# A nanobody interface on the GAIN-B domain of adhesion G protein-coupled receptor B3

A surface built largely from polar side chains and exposed backbone is difficult to bind, because each group that a binder buries must be compensated for the water it loses. The site considered here, on the GAIN-B domain of mouse adhesion G protein-coupled receptor B3, poses this problem: its strands and loops offer a few hydrophobic side chains among many polar and charged ones. All complexes described are computed models, and the binding outcomes are predictions drawn from them, not measurements.

Target sequence: QNSYLMTGNVVASIQKLPAASVLTDINFPMKGRKGMVDWARNSEDRVVIPKSIFTPVSSKELDESSVFVLGAVLYKNLDLILPTLRNYTVVNSKVIVVTIRPEPKTTDSFLEIELAHLANGTLNPYCVLWDDSKSNESLGTWSTQGCKTVLTDASHTKCLCDRLSTFAILAQQPREI

Starting nanobody: EVQLLESGGGEVQPGGSLRLSCAASGFTGDIEFESWYRQAPGKQREWVSVINSRGSIAYAESVKGRFTISRDNAKNTLYLQMSSLRAEDTAVYYCVRSVVQDGVYAVEQKDYWGQGTLVTVKP

Residues are numbered sequentially along each chain, not by an antibody convention. In the starting model, the binder's Phe33, Val50, Asn52, Ser56 and Ala58 gather around target Phe110, and its framework Trp47 covers target Val150 and Leu160. Target Lys148 meets the binder's Phe33, Tyr37, Ser98 and Asp111, while CDR3 runs past target Thr144 and Gln145. Each mutant is made from, and compared with, the best design so far, called the template.

## The CDR3 tip and the CDR2 edge

Changing Asp102 to Pro in the binder's CDR3 leaves predicted binding unchanged. Neither residue makes a lasting contact with the target, which may be why losing a charge and restricting the backbone matter little. The starting design remains the template.

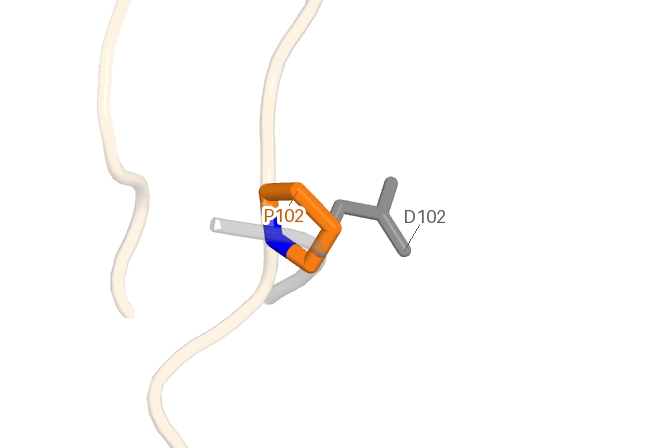
Asp102 to Pro, with the old binder overlaid on the new pose, the old side chain gray and the new orange; target residues, blue in close-ups, are too distant to appear here. These views use one predicted model apiece and draw its polar contacts as dashes; the text counts only contacts that most of the models share.

The CDR2 mutant Arg54 to His is neither favored nor disfavored by the calculation. Arginine forms a salt bridge with target Asp108 and hydrogen bonds to the backbone of target Thr107 and Asp162, whereas histidine simply rests against Thr107. The binder's Asn52 and Ser56 gain hydrogen bonds to the target backbone, possibly in compensation. The change is not kept.

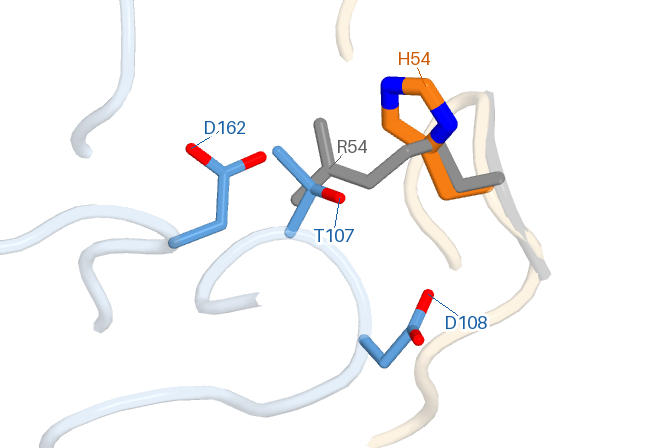
Arg54 to His, beside target Thr107, Asp108 and Asp162.

Tyr105 to His, in CDR3, gives an equivalent predicted binder and is also set aside. Tyrosine lies against target Asn136; histidine instead touches target Leu85 and Thr89 and hydrogen bonds to target Tyr126. Its neighbors in the loop find new partners too, suggesting that the tip can settle in different places with little preference.

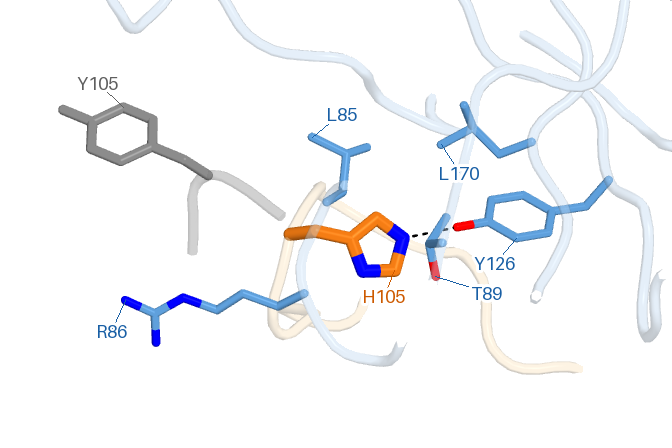
Tyr105 to His, with the old binder overlaid on the new pose, near target Leu85, Arg86, Thr89 and Tyr126.

With Ser56 to Asn in CDR2, the modelled interface holds level, and the template stands. The hydrogen bond from this position moves from the backbone of target Asp108 to that of Thr107, and contact with target Phe110 gives way to contact with Ser109. This target loop seems to accept either small polar side chain.

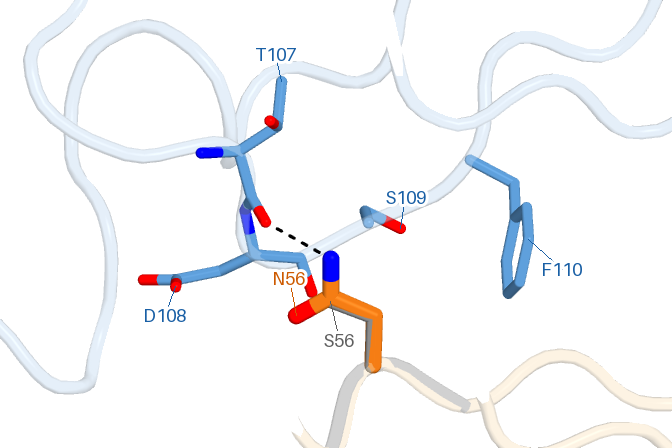
Ser56 to Asn, alongside target Thr107, Asp108, Ser109 and Phe110.

## Around target Gln145 and Gly146

Gln109 to Thr, in CDR3, is predicted to improve binding. The glutamine side chain hydrogen bonds to the backbone of target Thr144 and Cys147. Threonine gives up those bonds and lies against target Gln145, while the bond from its own backbone to Thr144 persists. A short, β-branched residue may suit an extended chain here and cost less to immobilize. This mutant becomes the template.

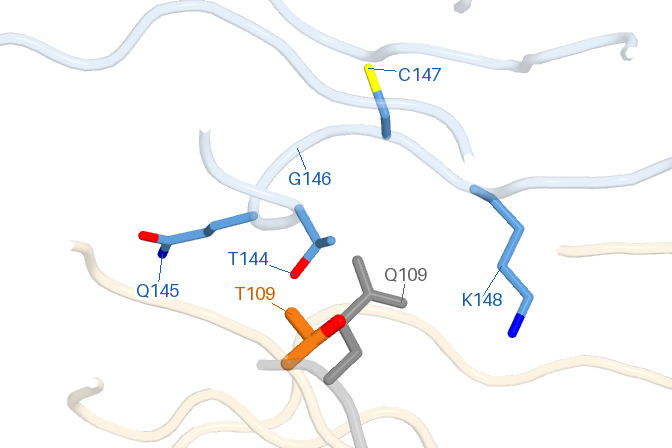
Gln109 to Thr, against the target segment from Thr144 to Lys148.

Glu32 to Asp, in CDR1, is favored by the calculation. Both acids hydrogen bond to the backbone of target Gly146, and both sit near the like charge of target Asp162. Aspartate loses a salt bridge to target Arg163 but gains contact with target Gln145, so a close fit there may be worth more than the ion pair. Asp32 is carried forward with Thr109.

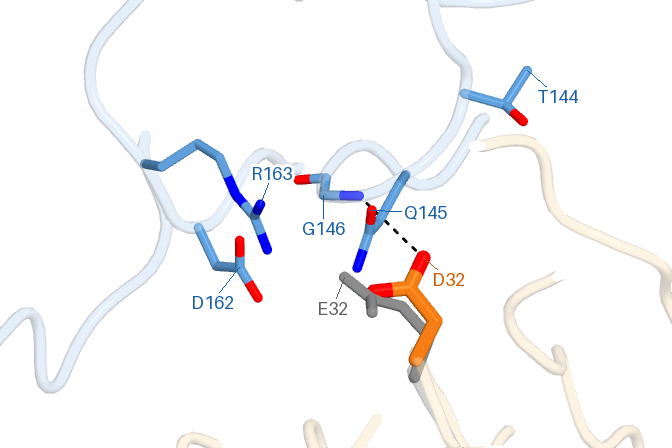
Glu32 to Asp, with target Gln145, Gly146, Asp162 and Arg163.

Predicted binding is unchanged by Val107 to Ile in CDR3. Both side chains touch target Lys134 and Gln145, and the binder backbone keeps its hydrogen bond to target Ser143, though not the one to Asp131. The extra carbon appears to add little, and valine stays.

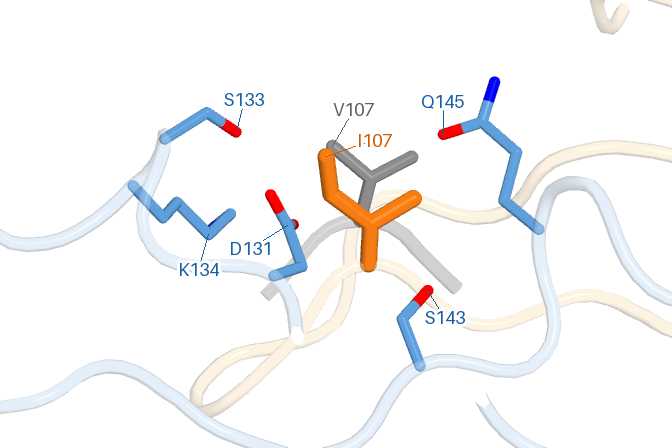
Val107 to Ile, among target Asp131, Lys134, Ser143 and Gln145.

Phe33 to Leu, in CDR1, is predicted to impair binding. Leucine still reaches target Phe110, Gly146, Cys147 and Lys148, but no longer Asp162, and the backbone bond from binder Val107 to target Ser143 is lost. The broad aromatic ring probably fills the space between Phe110 and Lys148 better than a smaller, branched side chain. The template retains Phe33.

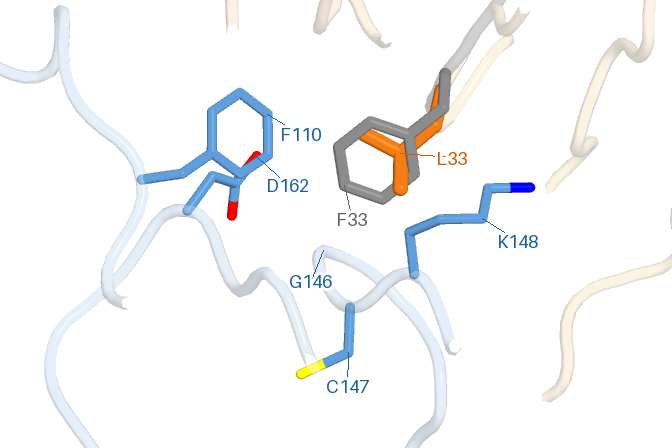
Phe33 to Leu, with target Phe110, Gly146, Cys147, Lys148 and Asp162.

## CDR3 along target Lys134 to Thr144

On changing Gly103 to Leu in CDR3, the modelled interface improves. Direct contacts do not explain this, since either residue makes only a backbone hydrogen bond to target Lys134. Nearby, binder Tyr105 gains contact with target Glu137, and binder Ala106 with target Thr141, so replacing the flexible glycine may help to seat the loop. Leu103 joins Asp32 and Thr109 in the template.

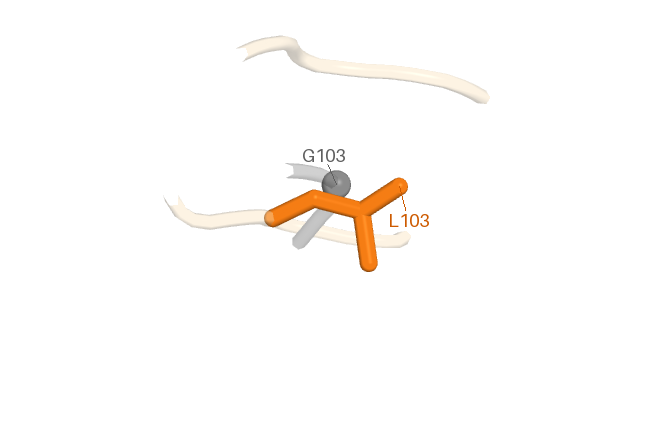
Gly103 to Leu, with no target residue near enough to be drawn.

The binder mutant Ala106 to Ile is predicted to bind about as well as this template and is not adopted. Isoleucine touches target Thr141 just as alanine does, and the backbone of binder Tyr105 gains a hydrogen bond to target Ser138. A methyl group seems sufficient at this position.

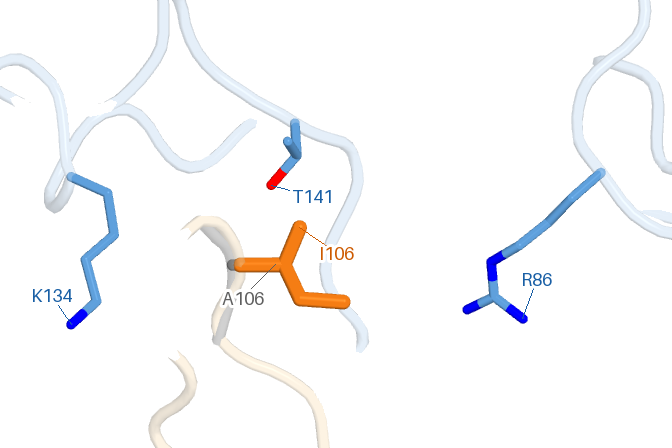
Ala106 to Ile, near target Arg86, Lys134 and Thr141.

The calculation is indifferent to Glu108 to Tyr in CDR3. Either side chain only grazes target Ser143 and Thr144, which probably explains why an acid and an aromatic ring are interchangeable. Glutamate is retained.

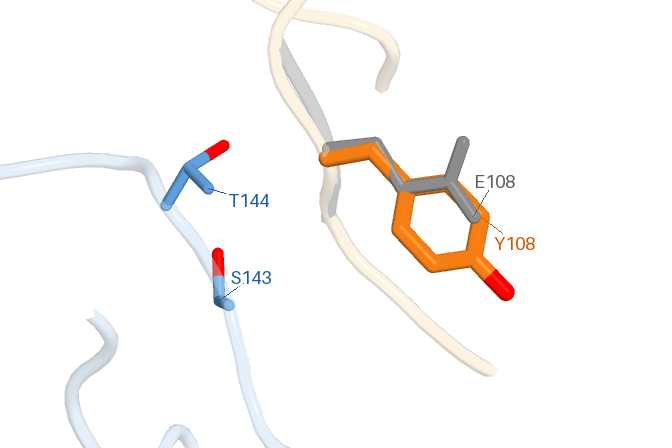
Glu108 to Tyr, beside target Ser143 and Thr144.

Shortening the binder's Tyr105 to Ala neither improves nor reduces predicted binding. The contact with target Glu137 disappears, and alanine only brushes target Lys134 and Thr141. Together with the earlier histidine mutant, this suggests that the ring contributes little, although it remains in the template.

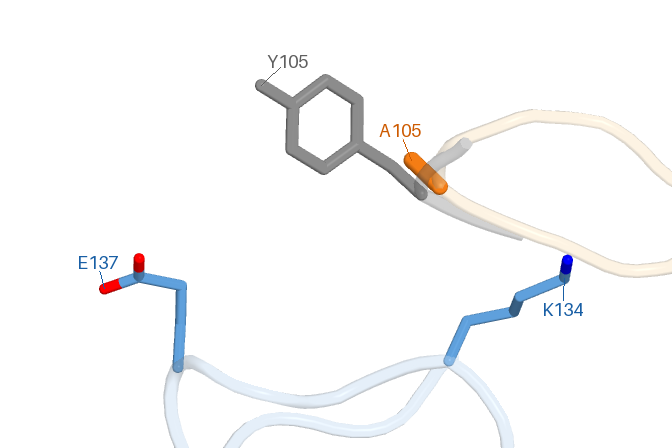
Tyr105 to Ala, with target Lys134 and Glu137.

## CDR1 and CDR3 beside target Thr141 to Gly146

The CDR1 reversion Asp32 to Glu is slightly disfavored by the calculation. Glutamate recovers the salt bridge with target Arg163 but loses contact with target Gln145, and a hydrogen bond from binder Ser35 to target Lys148 also goes. The comparison thus favors the shorter acid with either glycine or leucine at binder position 103, and Asp32 stays.

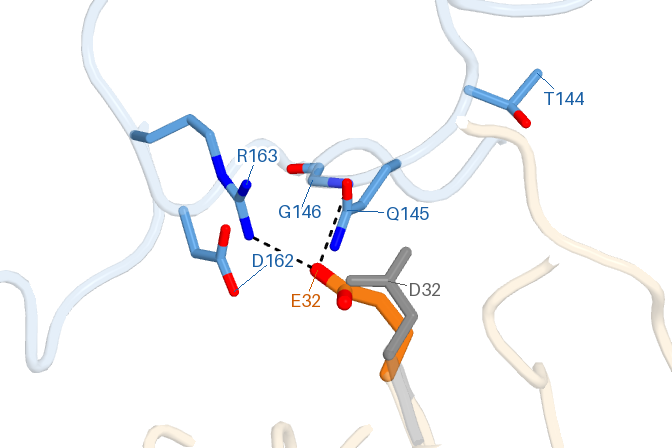
Asp32 to Glu, near target Gln145, Gly146, Asp162 and Arg163.

Ala106 to Asn, in CDR3, yields a comparable predicted binder, leaving the template as it is. Like isoleucine, asparagine rests on target Thr141 and is accompanied by a bond from the backbone of binder Tyr105 to target Ser138. The position appears tolerant of both added size and polarity.

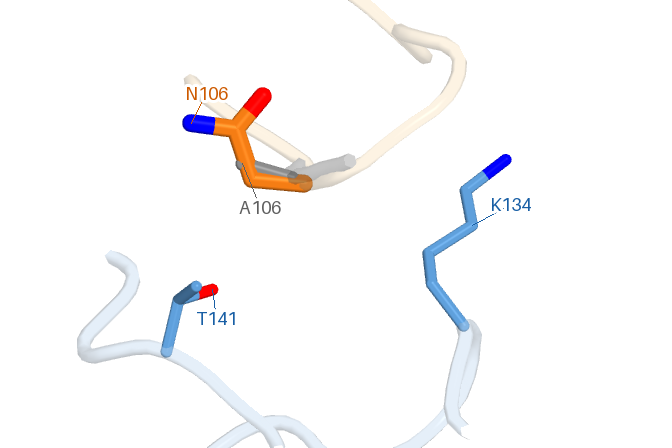
Ala106 to Asn, beside target Lys134 and Thr141.

With Val107 to Ser in CDR3, the modelled interface deteriorates. The backbone bond to target Ser143 survives, but a hydrogen bond replaces valine's nonpolar contact with target Gln145, and neighboring binder residues lose touch with target Glu137 and Thr141. The new bond may not repay the cost of taking a hydroxyl out of water. The change is discarded.

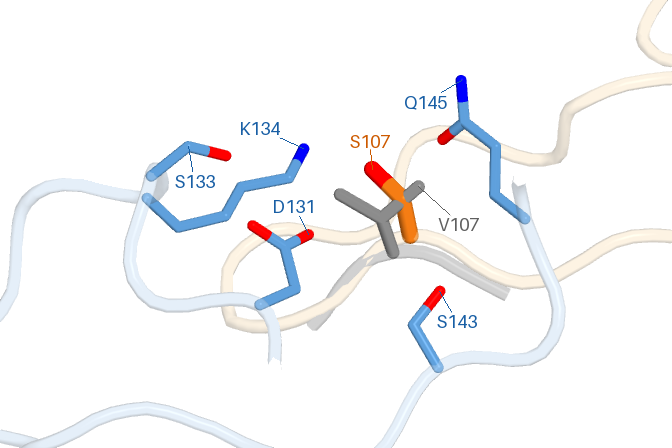
Val107 to Ser, among target Asp131, Lys134, Ser143 and Gln145.

At the same binder position, Val107 to Lys leaves predicted binding unchanged and is not carried forward. Lysine keeps the backbone bond to target Ser143 and lies along target Lys134 and Gln145, presumably using its methylene chain. The neighboring contacts with target Glu137 and Thr141 are lost here too, so the missing nonpolar contact is the likelier cause of the serine result.

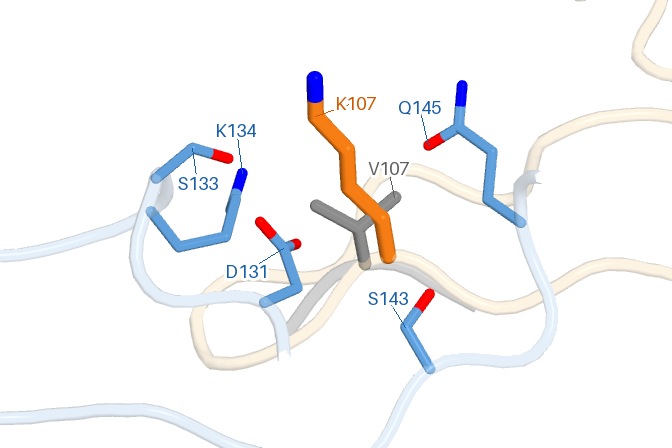
Val107 to Lys, with target Asp131, Lys134, Ser143 and Gln145.

## The interface as a whole

The best design combines Glu32 to Asp, Gly103 to Leu and Gln109 to Thr, and is a far better predicted binder than the starting nanobody. Its interface is modelled with confidence.

Final sequence: EVQLLESGGGEVQPGGSLRLSCAASGFTGDIDFESWYRQAPGKQREWVSVINSRGSIAYAESVKGRFTISRDNAKNTLYLQMSSLRAEDTAVYYCVRSVVQDLVYAVETKDYWGQGTLVTVKP

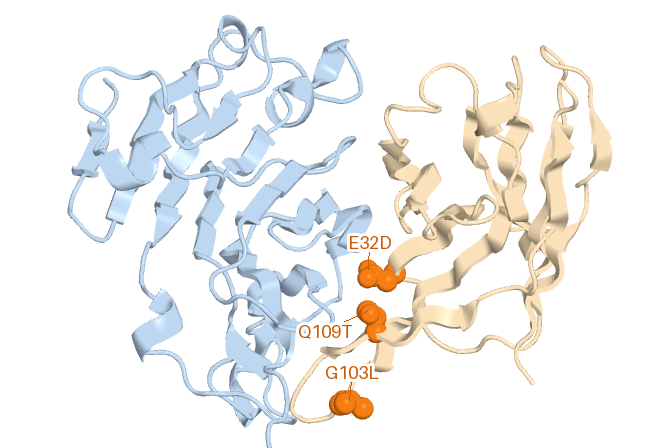
The whole final complex, with the target pale blue, the binder pale orange and the side chains that differ from the start as orange spheres.

The predictions favor a binder that covers the site's limited hydrophobic surface, with an aromatic ring at binder position 33 against target Phe110 and Lys148. In the final model, CDR2 also surrounds Phe110, the binder's Ser35, Tyr37 and Ser98 hold Lys148, and its Trp47 covers target Val150 and Leu160, although most of these supporting positions are untested.

They also favor a close fit around target Gln145. On the binder, this means the short acid aspartate at 32, a compact threonine at 109, and aliphatic carbon at 107, whether from valine, isoleucine or lysine, with the CDR3 backbone hydrogen bonded to target Ser143 and Thr144. Leucine is preferred to glycine at binder position 103, perhaps for its effect on the loop, while positions 54, 56, 102, 105, 106 and 108 accept the changes tried without predicted gain. The calculations argue against reducing the binder's Phe33 to leucine, and against trading snug contact with target Gln145 for a polar interaction, whether a serine hydrogen bond from binder position 107 or a glutamate salt bridge from position 32.